The target is a YabP family protein from Bacillota.

Target sequence: MKRSQKEGLKSKFIEALDLPKDVVLDLPRVTVTGKIGVLIENHRGIIEYGPEKVSINTSIGLLVIRGEGLFIKYVLADEIFVEGKVRAVEFEE

Starting minibinder: ESVYEAFRKAAKRVLKGKVKGLSLEELREKLLEIFEEVKKAFPGVSKKEQSEQALKLAQEMKKESGMSSDDFFKPFNEAIKEVSQ

Folding the sequences together gives this model.
Amino acid sequence: MKRSQKEGLKSKFIEALDLPKDVVLDLPRVTVTGKIGVLIENHRGIIEYGPEKVSINTSIGLLVIRGEGLFIKYVLADEIFVEGKVRAVEFEE
Amino acid sequence: ESVYEAFRKAAKRVLKGKVKGLSLEELREKLLEIFEEVKKAFPGVSKKEQSEQALKLAQEMKKESGMSSDDFFKPFNEAIKEVSQ
Repeated sequence: MKRSQKEGLKSKFIEALDLPKDVVLDLPRVTVTGKIGVLIENHRGIIEYGPEKVSINTSIGLLVIRGEGLFIKYVLADEIFVEGKVRAVEFEE
Repeated sequence: ESVYEAFRKAAKRVLKGKVKGLSLEELREKLLEIFEEVKKAFPGVSKKEQSEQALKLAQEMKKESGMSSDDFFKPFNEAIKEVSQ
């Protein structure tokens, strides 16, 4: 676990709570915990899943998580949690 | 036996070992059957644990099937959405 994980998660969580506009929108909420975990809420499903790349559909485009040893810890209708060595989180399109 | 092994056994019986030749709708229905069989065998399993083990199996199924990620995960996403409601 990277030592910045707590600070990254706390910061992302605070920003999501301070964005009331996302309550009326179908926006994904992406919470990055250090370099080891990514929580995606309000997703539209898995598009691609491999150890170096996980792609998740969202209302605002394809969310791509790149890294090593990536695996989806769980998937529910409203959230996906990806674990592994996370190198990048990006939106395409 | 483990939840994962229950998934493997259910998948083998329901899919007859392969996913080729199934329409996307048929694959969705088969995945739902697999989820139901595992739920019966492990009624106390959380939805998170169930999805974790199902995803491990799904990666193996997709790899063996030769299907594109889009073709495979579309029915998987629909099945997850249905069982999570």

All structures and binding effects described here are computed estimates, which only experiments could confirm.

What does E52->S do in the binder's third helix, where the glutamate lies against target K73 and forms a salt bridge with it? The predicted effect is positive, and this variant becomes the working design. The serine hydrogen-bonds to the backbone of K73, which suggests that a short polar group reaching the target's strand is worth more here than a flexible charge pair.

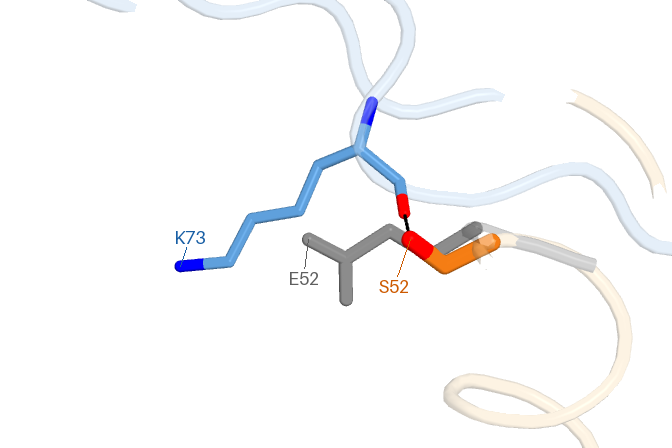
E52->S beside target K73, with the old side chain in gray, the new one in orange and the target in blue. Here and below, any dashes link polar atoms that lie close in one sampled model; only those that persist from model to model count as bonds in the text.

How does K48->W/L55->M/I80->W fare, given that binder K48 rests on target Y74 and L76, L55 on Y49, I72 and V75, and I80, in the fourth helix, on V75 and L76? Predicted affinity is far lower, and the substitutions are dropped. The binder can no longer be placed reliably. Two tryptophans may crowd the interface, though no single change can be blamed.

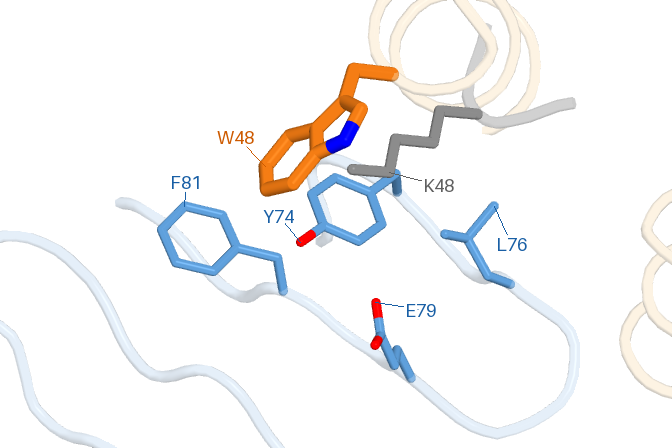
K48->W with target Y74, L76, E79 and F81.

What about K47->M/L55->G/F73->L, where binder K47 grazes target L76, L55 meets Y49, I72 and V75, and F73 lies against I46 and Y49? This is a much poorer predicted binder, so the working design stands. No dependable binding mode emerges. Glycine removes a hydrophobic side chain and tends to loosen helices, making it a plausible cause, but the other substitutions may contribute.

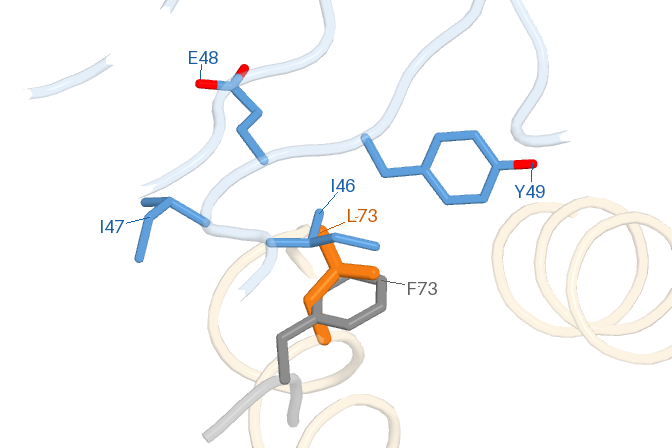
F73->L with target I46, I47, E48 and Y49.

What follows from K47->R/S51->D/Q59->F in the third helix? Binder K47 brushes target L76, S51 sits against V75 and hydrogen-bonds to its backbone, and Q59 leans on Y49. The predicted effect is strongly negative, and none is kept. The complex is too uncertain to read for contacts, but aspartate might be costly because it puts a charge against V75 and lacks serine's hydrogen-bond donor.

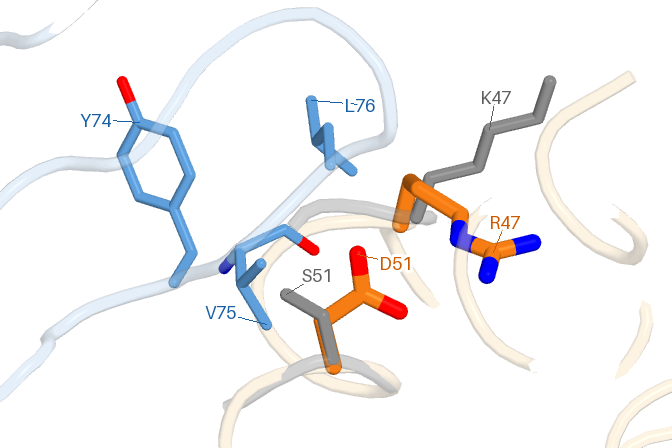
S51->D and K47->R laid onto the earlier design's pose, near target Y74, V75 and L76.

Does K48->Y/Q59->W/N77->H help or hurt? Binder K48 contacts target Y74 and L76, Q59 contacts Y49, and N77, in the fourth helix, touches G45 and hydrogen-bonds to the backbone of I46. The modelled interface deteriorates sharply, and the variant is set aside. With no trustworthy arrangement to inspect, one can only suspect that the three rings fit badly or that the asparagine's bond is missed.

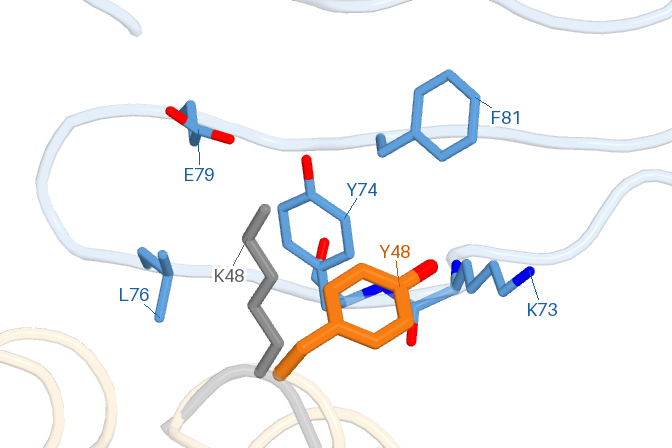
K48->Y superimposed on the earlier design's pose, with target K73, Y74, L76, E79 and F81.

What happens with S84->Q in the binder's terminal loop, where serine touches target A77 and hydrogen-bonds to its backbone? Predicted affinity is much higher, and the substitution joins the working design. Glutamine bonds to the backbone of target V75 and lies along L76, probably because its length brings a polar group within reach of the strand. Elsewhere, binder S69 gains contact with target E48, while binder F76 and I80 lose target V75 and L76, respectively.

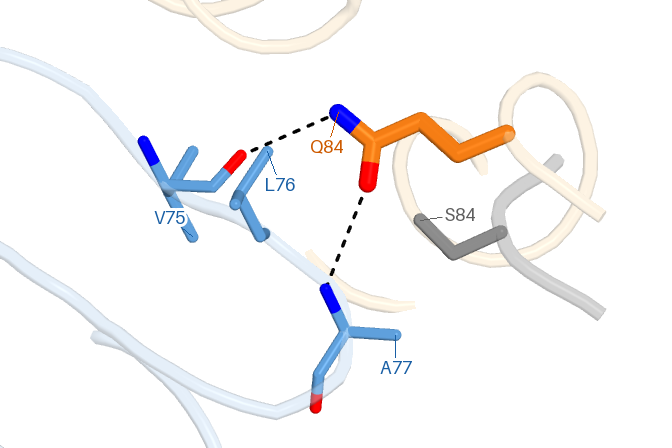
S84->Q with target V75, L76 and A77.

How much does the charge reversal K48->E matter, at a binder position resting on target Y74 and L76? Predicted affinity is about the same, and the lysine stays. Glutamate touches the same two residues, so the contact probably depends more on the side chain's carbon stem than on its charge.

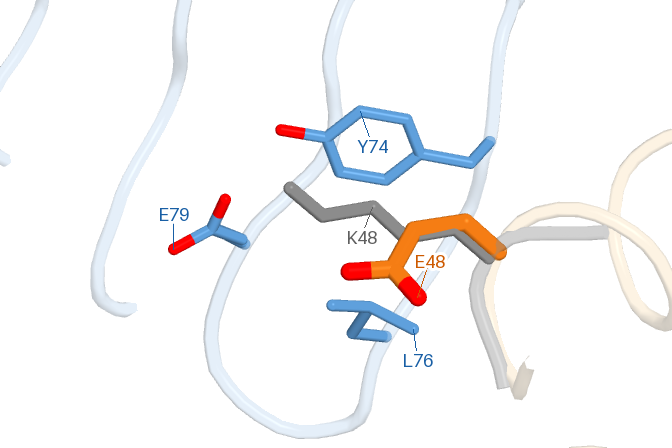
K48->E with target Y74, L76 and E79.

What comes of R8->K/D70->K/Q84->Y? Binder R8, in the first helix, has no lasting target contact, D70 skims target I47, and Q84 touches L76 and bonds to the backbone of V75. The modelled interface improves, and all three substitutions are carried forward.

Neither lysine changes the contacts at its position, while the backbone of Y84 hydrogen-bonds to that of target A77. Binder F76 and I80 regain target V75 and L76, binder K81 meets A77, and binder S69 leaves E48. A resettling of the binder's tail may explain the gain, though this step does not isolate the tyrosine.

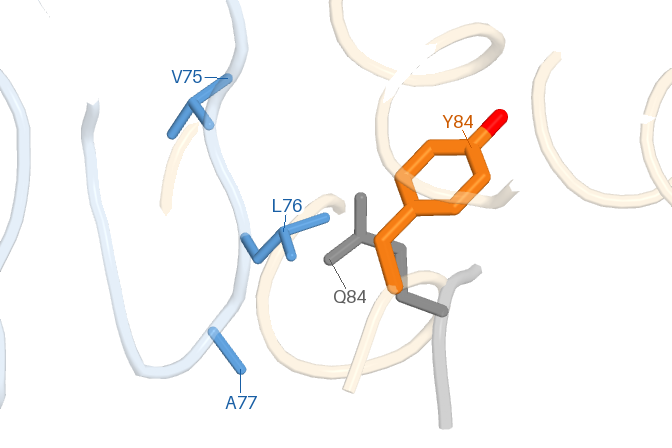
Q84->Y with target V75, L76 and A77.

What is the effect of L55->K, where the binder's leucine sits among target I46, Y49, I72 and V75? The variant is a far poorer predicted binder, and the leucine is retained. No reliable placement on the target remains. The likely reason is that lysine's charge would have to shed water to enter this hydrophobic patch, with little to compensate.

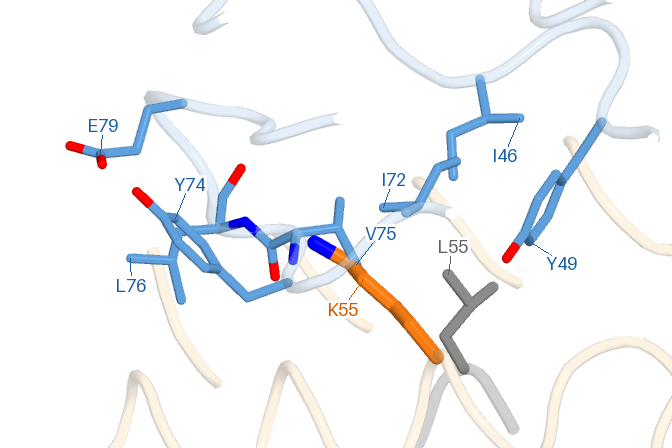
L55->K laid onto the earlier design's pose, with target residues including I46, Y49, I72 and V75.

Does I80->V, which trims one carbon from a binder side chain touching target V75 and L76, make a difference? The predicted effect is roughly neutral, and the working design keeps isoleucine. Valine holds both contacts, and binder Y84 now also rests on target L76. A slightly smaller hydrophobic group appears to be enough here.

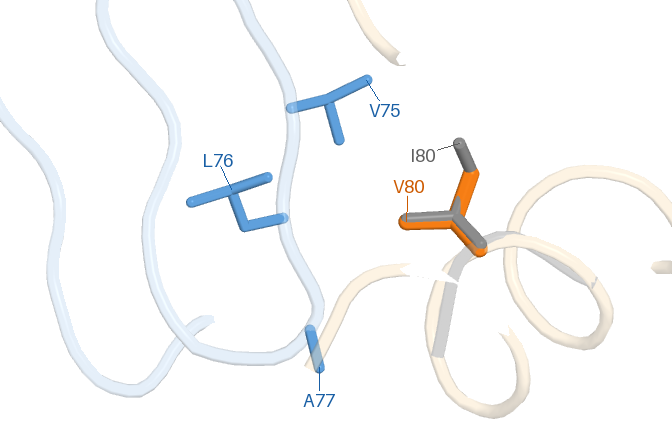
I80->V with target V75, L76 and A77.

And Y84->V, at a binder residue linked to target A77 by a hydrogen bond between backbones? Predicted affinity is much lower, so tyrosine stays. Valine lies against target L76 without that bond. Binder F76 and I80 lose target V75 and L76, although binder S69 and N77 gain packing against E48 and I46. Valine branches close to the main chain, which may disfavor the loop shape that the bond requires.

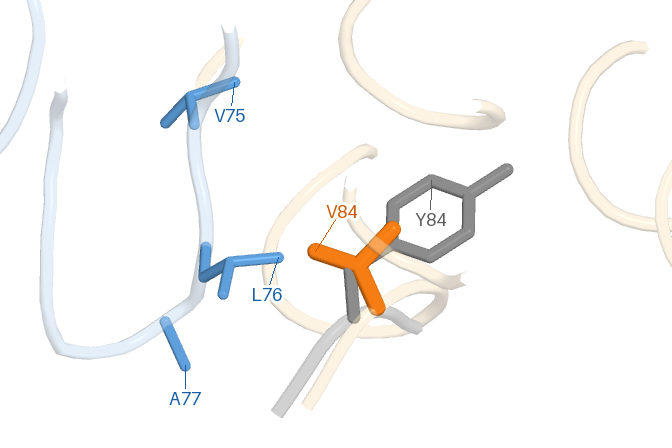
Y84->V with target V75, L76 and A77.

What does K70->E change in the binder's fourth helix, where the lysine only grazes target I47? The modelled interface is essentially as good as before, and the substitution is not adopted. Glutamate makes the same glancing contact, suggesting that charge matters little at this peripheral site.

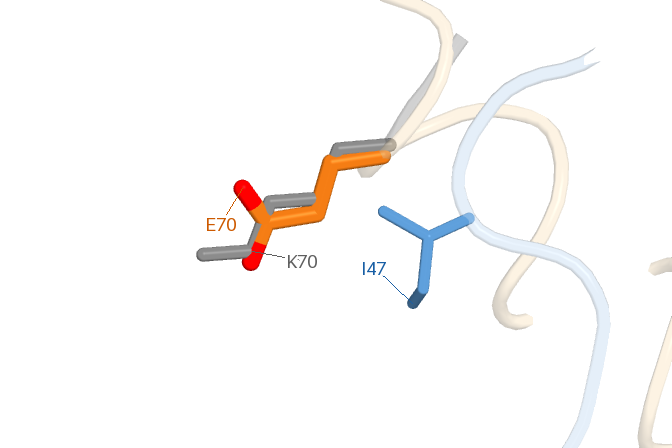
K70->E beside target I47.

How does Y84->I compare with the working design, whose tyrosine has the main-chain bond to target A77? The predicted effect is negative, and tyrosine is again kept. Isoleucine only brushes target L76 and A77, and binder I80 and K81 lose their respective contacts with those residues. Isoleucine branches at the same carbon as valine, so the loop may be responding to shape more than to hydrophobicity.

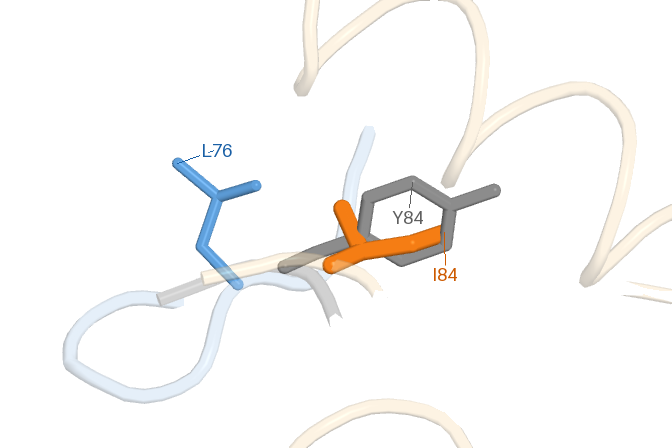
Y84->I beside target L76.

Where does S51->Q/I80->H/Y84->Q lead, when binder S51 bonds to the backbone of target V75, I80 covers V75 and L76, and Y84 bonds to A77? Predicted affinity is far lower, and the working design is unchanged. The variant has no convincing docked position. Glutamine at 84 served well earlier, so suspicion falls on the extra length at 51 or the polar ring at 80, which this step cannot separate.

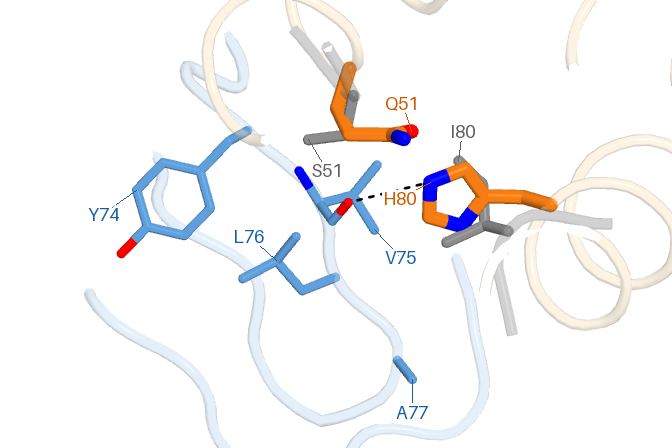
I80->H and S51->Q with target Y74, V75, L76 and A77.

What results from L55->W/F73->Y/K81->F? Binder L55 nestles among target I46, Y49, I72 and V75, F73 meets I46 and Y49, and K81 touches A77. The modelled interface deteriorates severely, and the set is discarded. New contacts cannot be assigned with confidence. Tryptophan may overfill the leucine's space, but the added hydroxyl at 73 or the ring at 81 could also matter.

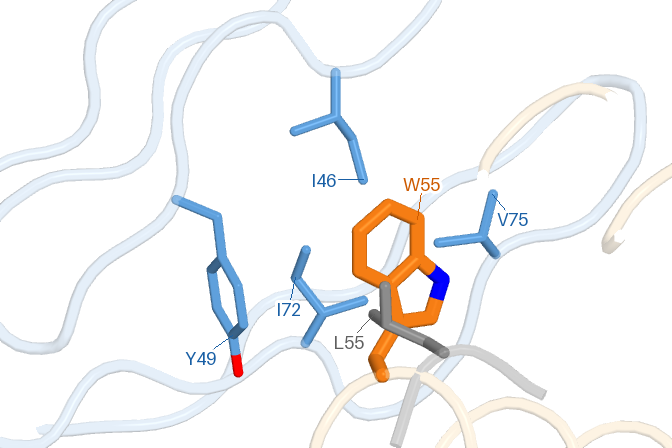
L55->W with target I46, Y49, I72 and V75.

How does the binder respond to I80->G, where isoleucine lies over target V75 and L76? It becomes a much poorer predicted binder, and isoleucine remains. Glycine makes no stable contact with the target. Binder K81 and Y84 also lose their links to target A77, while binder S69 picks up E48. Lost hydrophobic packing and a more flexible helix probably unsettle the neighboring tail.

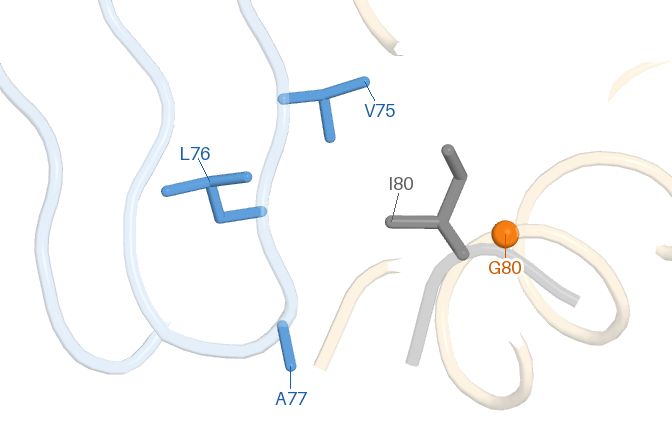
I80->G with target V75, L76 and A77.

The best-ranked design of the series carries R8->K/E52->S/D70->K/S84->Y. It is a far better predicted binder than the start, and its interface is modelled with confidence.

Final sequence: ESVYEAFKKAAKRVLKGKVKGLSLEELREKLLEIFEEVKKAFPGVSKKEQSSQALKLAQEMKKESGMSSKDFFKPFNEAIKEVYQ

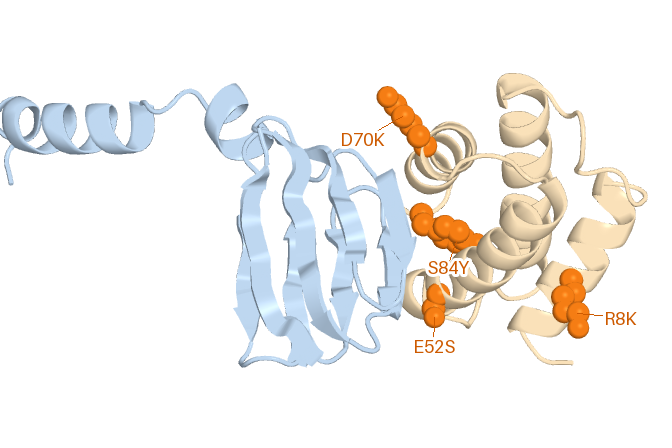
The final complex, with the target in pale blue, the binder in pale orange and side chains that differ from the start as orange spheres.

Against this target, the predictions favor two helices that cover the hydrophobic surface formed by target I46, Y49, I72, V75 and L76. Binder L55, F73, F76 and I80 supply that cover. The clearest evidence is for leucine over a charged lysine at 55, and for isoleucine or valine over glycine at 80.

Around this core, the favored design hydrogen-bonds to the target's backbone through binder S51, S52 and N77 and the main chain of Y84. Serine is preferred to glutamate at 52, whereas S51 and N77 are only ever changed alongside other residues. Binder position 84 does well with glutamine or, in the best combination, tyrosine, and charge seems to matter little at 48 and 70. The predictions argue against valine or isoleucine at 84, against stripping or charging the hydrophobic core, and against adding several bulky rings to the interface at once.